Client: A lysine on a strand of my target, the sulfurtransferase complex subunit TusB from Simiduia, sits amid several other lysines. The binder facing them is an antibody Fv.

Target sequence: MTTLHIVSKSLANADVQIALVTAQKKDAIVLIGDAVYALFDKSTIETKAKIFALSPDLNARGLDISTDTIQTIVELVDYAGFVKLTESHHPIVSWY

Starting design: VH: QVQLQESGPGLVKPSETLSLTCTVSGYSITIRFDWNWIRQPFGKGLEWMGYIDDDGDTNFNPSLKNRVTISRDTSKNQFSLKLSSVTAADTAVYYCARDQSGQGLDYWGQGTTVTVSS VL: DIQMTQSPSSLSASVGDRVTITCRASQDVDDFLNWYQQKPGKAPKLLIYYASMLKSGVPSRFSGSGSGTDYTFTISSLQPEDIATYFCQQSWDDVYTFGGGTKLEIK

A model of the two together, with the target as the first chain:
């Protein structure tokens, strides 16, 4: 199984940045909570891992990326998709 | 928007080298992702040929390894396929495609047909 | 390299039917198993990645399941626009391999 990194705090945080740069190609990063704001500051997103963002958390913040080029590097997931990520990846590491 | 587009000759003579280029727009090939070549003979299945990653490292299908080269030109945001010593069996539609480390080929070119004709 | 055995090779079904396509890998692929739809004259389109993750914008009637060596792709209620060839693909090892494809037709 590959690692799922759940990120809920700012990507500007040094520990989160270390997680992003050390993640391996087959790992996954899922942005939840306030971490979804990183989609509007793409300079903080540098990783080899696949990047997901929880669409309910975007919606709760009134954020819409449907016309943004960030969609070419980030996959949106709903709650069902988030659950599937947690089931298909091990270990799970949270950056709270 | 990220777009991939194949280009190159549609006709290649047997024993020569097939050469194709994929031009990527809307994203730099040096930032992330694996940049792949896939081919499909008419009416048949898909065959992965190899990739070049964002660091410039390559990986090839062993069944083609001695004949395949994948390279890139970062100044033009292009990556290229060379397949040496072609035969009629190499006649196919050739696609370039982007992949996130095996988590799916999510952007594809439209494909280009190459015919090897004696 | 990892051999992918996809079945059936062709399938005819009626609109509204549940359609099931299977892939068996020659070894464990740790859920690195993707499903593609290809319509005539077009490039393949990714539908399902990582065995069961639905690609954004793909209708929910498509689903994937399975683990280890045995994977299943399902269309819960077949629609006329689902006429296509479907491929599985493993991406666990360094050499990606595709299943032989399933040509889906509407009766």
């Amino acid at each position: 199984m590959t690692t799922l990194h759940i990120v809920s705090k700012s990507l500007a945080n040094a520990d989160v940045q270390i997680a992003l740069v050390t993640a391996q190609k087959k790992d996954a990063i899922v942005l939840i909570g306030d971490a979804v704001y990183a989609l509007f500051d793409k300079s903080t997103i540098e990783t080899k891992a696949k990047i997901f963002a929880l669409s309910p958390d975007l919606n709760a913040r009134g954020l819409d990326i449907s016309t943004d080029t960030i969609q070419t590097i980030v996959e949106l997931v709903d709650y069902a998709g988030f659950v599937k990520l947690t089931e298909s990846h091990h270990p799970i590491v949270s950056w709270y | 928007q990220v777009q991939l587009q194949e280009s190159g000759p549609g006709l290649v003579k047997p024993s020569e080298t097939l050469s194709l280029t994929c031009t990527v727009s809307g994203y730099s090939i040096t930032i992330r992702f694996d940049w792949n070549w896939i081919r499909q003979p008419f009416g048949k299945g898909l065959e992965w040929m190899g990739y070049i990653d964002d660091d410039g490292d390559t990986n090839f299908n062993p069944s083609l390894k001695n004949r395949v080269t994948i390279s890139r030109d970062t100044s033009k945001n292009q990556f290229s396929l060379k397949l040496s010593s072609v035969t009629a069996a190499d006649t196919a539609v050739y696609y370039c495609a982007r992949d996130q480390s095996g988590q799916g080929l999510d952007y594809w070119g439209q494909g280009t047909t190459v015919t090897v004709s004696s | 390299d990892i051999q992918m055995t996809q079945s059936p090779s062709s399938l005819s079904a009626s609109v509204g039917d549940r359609v099931t396509i299977t892939c068996r890998a020659s070894q464990d692929v740790d859920d690195f198993l993707n499903w593609y739809q290809q319509k005539p004259g077009k490039a393949p389109k990714l539908l399902i990645y990582y065995a069961s993750m639905l690609k954004s914008g793909v209708p929910s009637r498509f689903s994937g399941s399975g683990s280890g060596t045995d994977y299943t792709f399902t269309i819960s209620s077949l629609q006329p626009e689902d006429i296509a060839t479907y491929f599985c693909q493993q991406s666990w090892d360094d050499v990606y391999t595709f299943g032989g494809g399933t040509k889906l037709e509407i009766k």

Consultant: That lysine is K50. Target residues carry no prefix, while H: and L: mark the binder's heavy and light chains, each numbered sequentially rather than by an antibody scheme. Every structure and outcome here is computed, with nothing measured in a lab.

Client: The first trial is Y to V at position L:49, a framework tyrosine resting against F52 and E75. Is this variant predicted to be the better binder?

Consultant: No, it is predicted to be comparable, so the start remains the working design. Valine makes no lasting contact, but L:D31 and L:Y50 pick up K84, which may compensate.

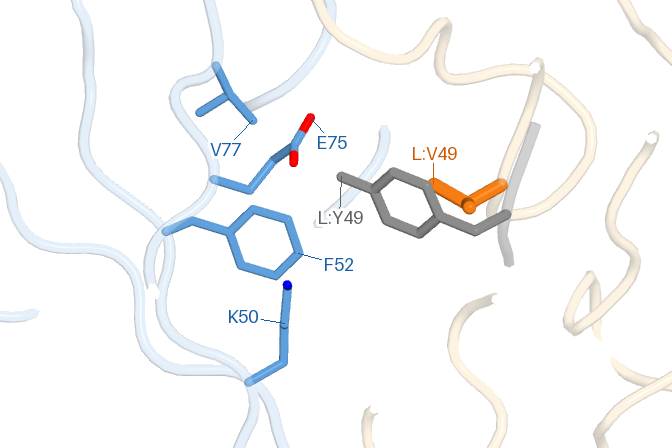
Y to V at position L:49 near K50, F52 and E75, with the old side chain gray, the new one orange and target residues blue. Dashes in these pictures mark polar contacts in a single prediction; the text follows the consensus of the predictions, so the two can differ.

Client: Next is R to Q at position H:32, in CDR-H1. The arginine hydrogen-bonds to the backbone of T47 and A49 and leans on I51. Is that likely to harm binding?

Consultant: No, it is likely neutral, and arginine stays. Glutamine gives up I51 but keeps the backbone bonds, suggesting that this loop needs a hydrogen-bond donor more than a charge.

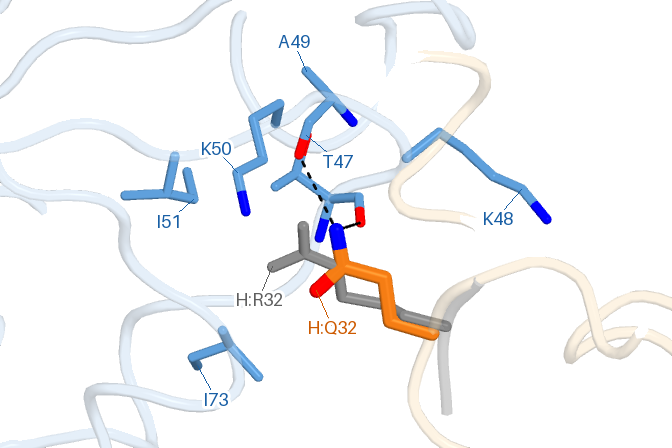
R to Q at position H:32, with T47, A49 and I51.

Client: Y to W at position H:107 changes a CDR-H3 ring lying against T72. Does predicted binding improve on the working design?

Consultant: No, it is on a par. Tryptophan covers the same threonine, and its extra surface apparently finds little more to bury. The tyrosine is kept.

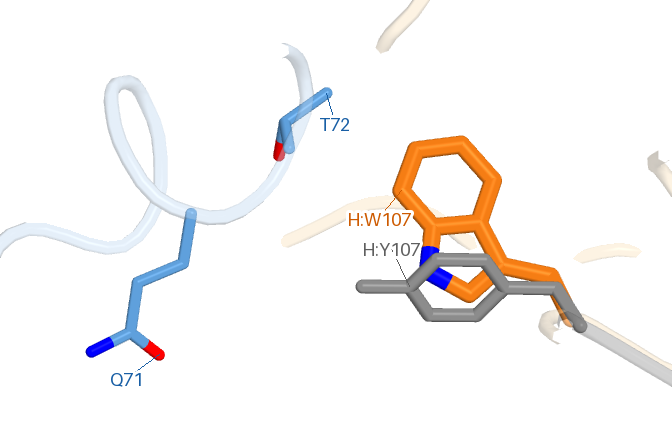
Y to W at position H:107, with Q71 and T72.

Client: In CDR-H1, H:Y27 touches I73 on a target helix. Is Y to F at position H:27 predicted to bind better?

Consultant: No, the prediction is much the same, and the working design is unchanged. Phenylalanine still meets I73, so the ring probably supplies this contact without needing the hydroxyl.

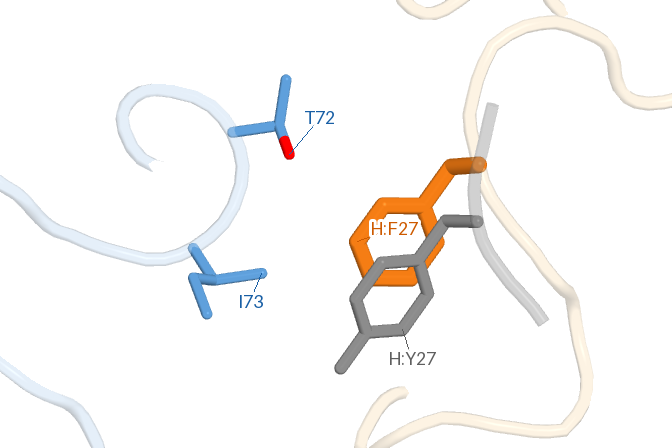
Y to F at position H:27, with T72 and I73.

Client: Now take Q to N at position H:100 with W to Y at position L:92. The CDR-H3 glutamine bonds to the K48 backbone and lies along K50, while the CDR-L3 tryptophan's backbone bonds to K26. Is the pair likely to be harmful?

Consultant: No, the expected effect is neutral, and neither is kept. The shorter asparagine only grazes K50, and the tyrosine has no persistent contact. The original bonds seem dispensable, although the pairing hides each substitution's own effect.

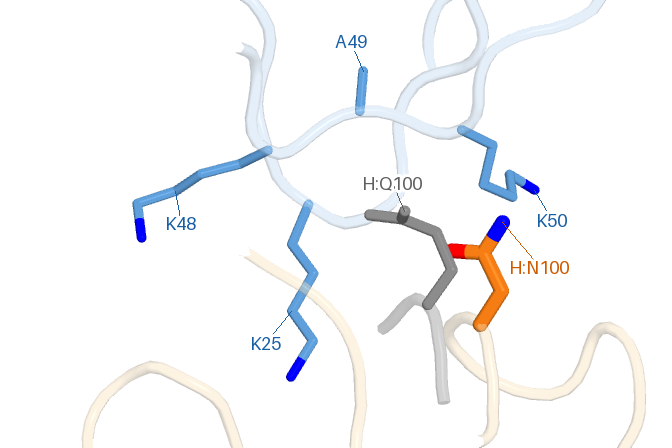
Q to N at position H:100, with K48, A49 and K50.

Client: G to H at position H:104 replaces a CDR-H3 glycine that has no stable target contact. Is modelled binding improved?

Consultant: Yes, it improves, and this becomes the working design. Histidine lies against K50 and hydrogen-bonds to it. Nearby, H:S101 gains backbone bonds with K26, K48 and K50, while H:Q100 loses its bond to K48. An uncharged histidine can accept a bond from lysine, and replacing glycine may also steady the loop.

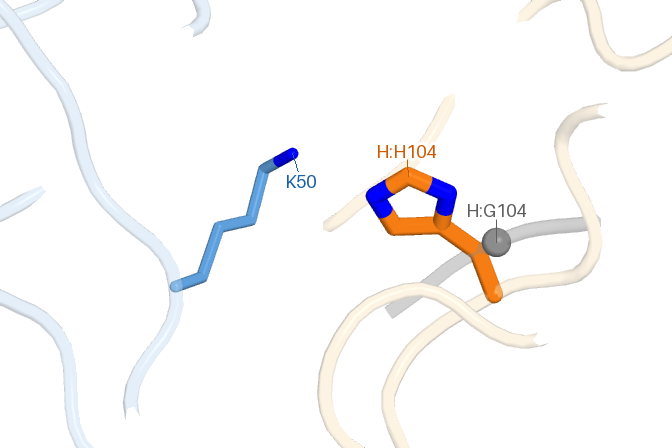
G to H at position H:104, with K50.

Client: H:D34 in CDR-H1 sits against K25 and forms a salt bridge with it. Is D to Q at position H:34 predicted to be better?

Consultant: No, it is predicted to be about equal, so aspartate stays. Glutamine still touches K25, but the salt bridge goes, as does the one from H:D53. Charge pairing at this loop lysine seems to add little, perhaps because water competes for it.

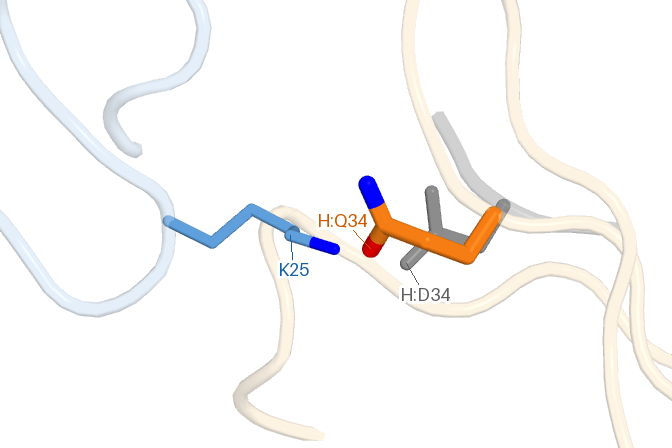
D to Q at position H:34, with K25.

Client: What about D to E at position L:31, where the CDR-L1 aspartate only brushes S88? Is that likely to hurt?

Consultant: No, it is likely neutral and is not carried forward. The longer glutamate reaches K84 on a helix and forms a salt bridge. Holding such flexible side chains together may cost about what the bridge returns.

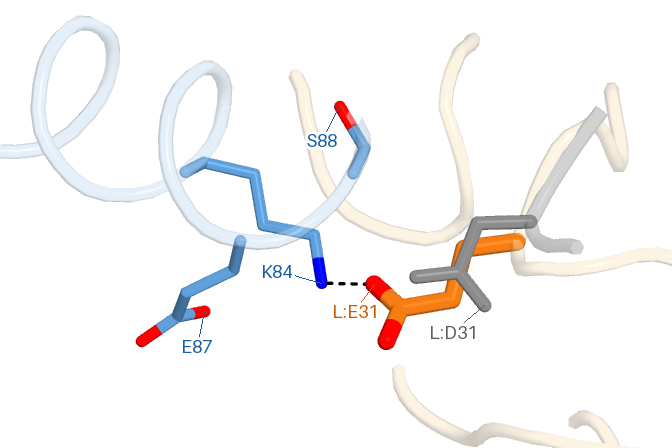
D to E at position L:31, with K84, E87 and S88.

Client: H:Q103 in CDR-H3 bonds to the backbone of K26 and D27 and nestles against K26 and K50. Does Q to R at position H:103 improve predicted binding?

Consultant: No, predicted binding declines, and glutamine stays. Arginine keeps those contacts and adds a hydrogen bond to the target's H89. However, H:H104 loses its bond to K50, and L:Y50 shifts from F52 and L85 toward K84 and S88. A positive charge between lysines is plausibly unwelcome, whatever extra bond it makes.

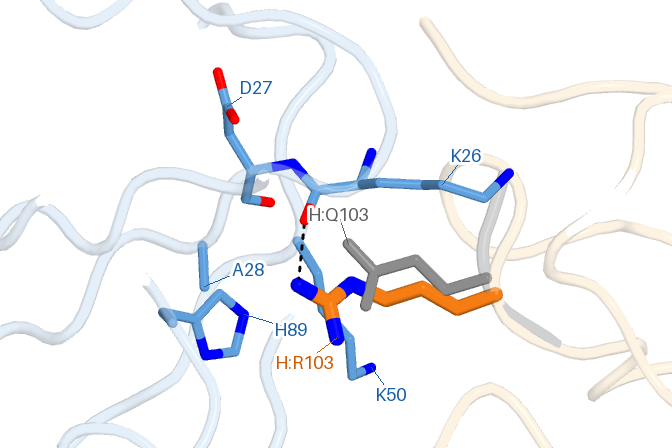
Q to R at position H:103, with K26, D27, K50 and H89.

Client: In the working design, H:Q100 simply rests against K50. Is Q to D at position H:100 predicted to give the better binder?

Consultant: Yes, it is predicted better and joins the working design. Aspartate keeps that contact and adds a salt bridge to K50, while H:I31 comes to touch T44. Similarly sized asparagine brought no gain in its earlier paired trial, which points to charge as the likely cause. The acid may also offset L:K55, a like charge close to K50.

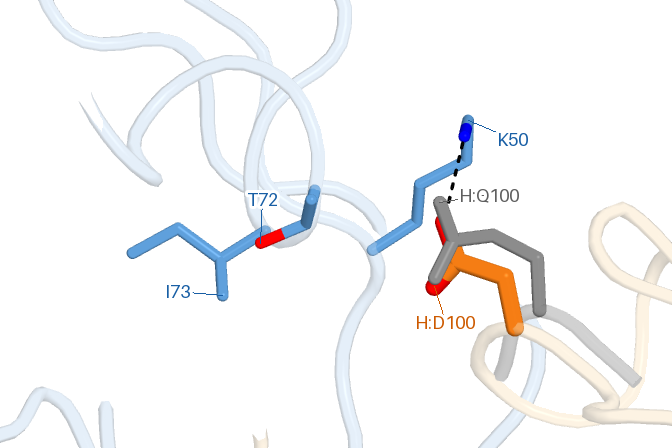
Q to D at position H:100, with K50, T72 and I73.

Client: Then comes R to S at position H:98 with H to E at position H:104, both in CDR-H3. The arginine bonds to the T72 backbone, and the histidine touches and bonds to K50. Is this likely to be harmful?

Consultant: No, it is likely neutral, and the working design stands. Serine loses hold of T72, though H:Y27 and H:F33 now touch it, and glutamate forms a salt bridge with K50. A gain might be cancelling a loss, or neither substitution may matter much.

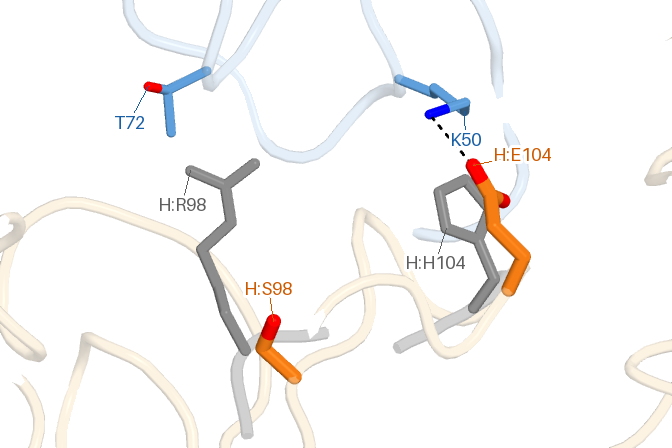
H to E at position H:104 and R to S at position H:98, with K50 and T72.

Client: Consider F to W at position L:32 with W to D at position L:92. The CDR-L1 phenylalanine contacts T2 and K26, and the tryptophan now hardly reaches K26. Is computed binding improved?

Consultant: Yes, it improves, and both enter the working design. L:W32 lies against K26 but leaves T2, and L:D92 only skims K26. H:S101 gains a bond to the K26 backbone as H:Q103 loses its bonds to that loop. A broader ring and a nearby acid could each suit a lysine, but the contacts don't clearly explain the gain, and neither substitution can be credited alone.

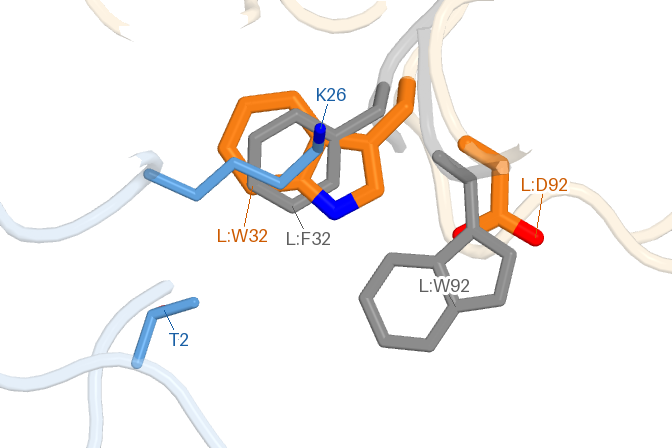
F to W at position L:32 and W to D at position L:92, with T2 and K26.

Client: In CDR-H1, F to I at position H:33 comes with D to W at position H:34. The phenylalanine presses on I73, and the aspartate pairs with K25. Is this variant predicted to bind better?

Consultant: No, it is predicted to be far worse, and both are dropped. Isoleucine loses I73, and tryptophan touches K25 without a salt bridge. Contacts from H:I31 to T44, H:Y51 to K25 and H:D53 to K48 also disappear. Since glutamine at H:34 was tolerated, I suspect the missing ring, the added bulk or both, more than the lost charge.

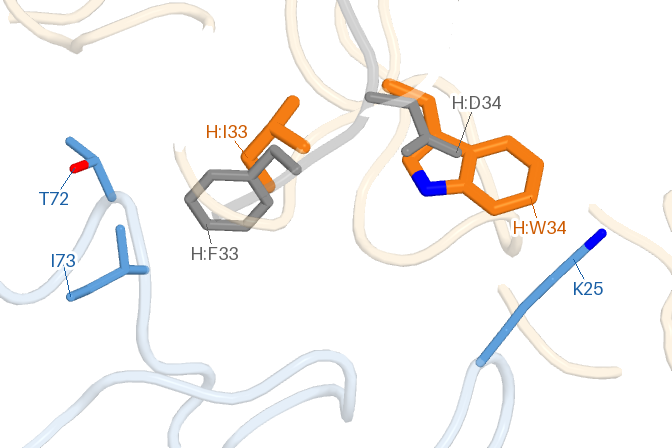
F to I at position H:33 and D to W at position H:34, with K25, T72 and I73.

Client: I to T at position H:31 is paired with D to P at position H:53. The CDR-H1 isoleucine touches T44, and the CDR-H2 aspartate forms a salt bridge with K48. Is that likely to be harmful?

Consultant: Yes, it is likely harmful, so neither is adopted. Threonine still meets T44, but proline makes no lasting contact, and H:D54 also loses its bridge to K48. Proline may distort this acidic loop, though the threonine cannot be cleared of blame.

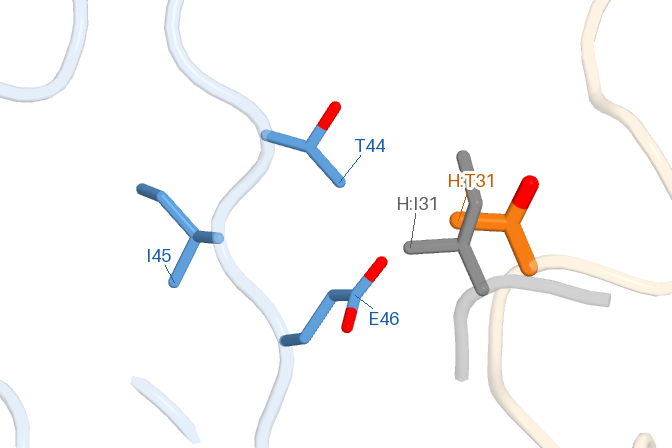
I to T at position H:31, with T44, I45 and E46.

Client: And F to T at position H:33 alone, replacing the ring against I73? Does predicted binding improve?

Consultant: No, it declines, and phenylalanine stays. Threonine fails to hold I73, while H:I31 loses T44, H:R32 loses I51 and H:Y51 loses K25. Both smaller, branched replacements tried here give up I73, so the ring probably fills that space and supports its neighbours.

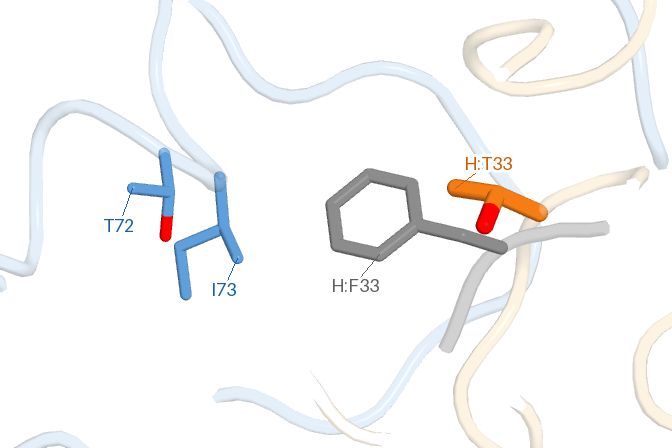
F to T at position H:33, with T72 and I73.

Client: Which design is best overall?

Consultant: The one combining G to H at position H:104, Q to D at position H:100, F to W at position L:32 and W to D at position L:92. It is predicted to bind far better than the start, with a confidently modelled interface.

Final design: VH: QVQLQESGPGLVKPSETLSLTCTVSGYSITIRFDWNWIRQPFGKGLEWMGYIDDDGDTNFNPSLKNRVTISRDTSKNQFSLKLSSVTAADTAVYYCARDDSGQHLDYWGQGTTVTVSS VL: DIQMTQSPSSLSASVGDRVTITCRASQDVDDWLNWYQQKPGKAPKLLIYYASMLKSGVPSRFSGSGSGTDYTFTISSLQPEDIATYFCQQSDDDVYTFGGGTKLEIK

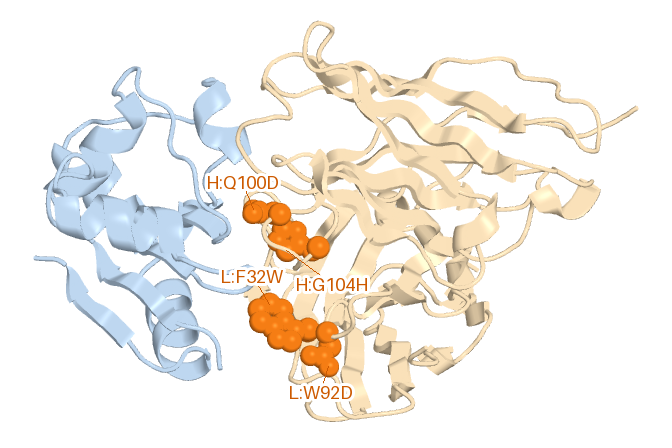
The whole final complex, with the target pale blue, the binder pale orange and side chains that differ from the start as orange spheres.

Client: So what does this target want from a binder?

Consultant: The predictions favor surrounding K50 with an acid at H:100 and a hydrogen-bond acceptor at H:104, while H:S101 grips the nearby backbone. They favor an aromatic ring at H:33 against I73, tryptophan at L:32 by K26 together with aspartate at L:92, and an intact acidic loop from H:53 to H:55 facing K48. H:27 and H:107 tolerate other rings, and salt bridges to K25 and K84 appear optional. They argue against a positive charge at H:103 and a small side chain at H:33. Less certainly, since these came in paired trials, they argue against bulk at H:34 and proline at H:53.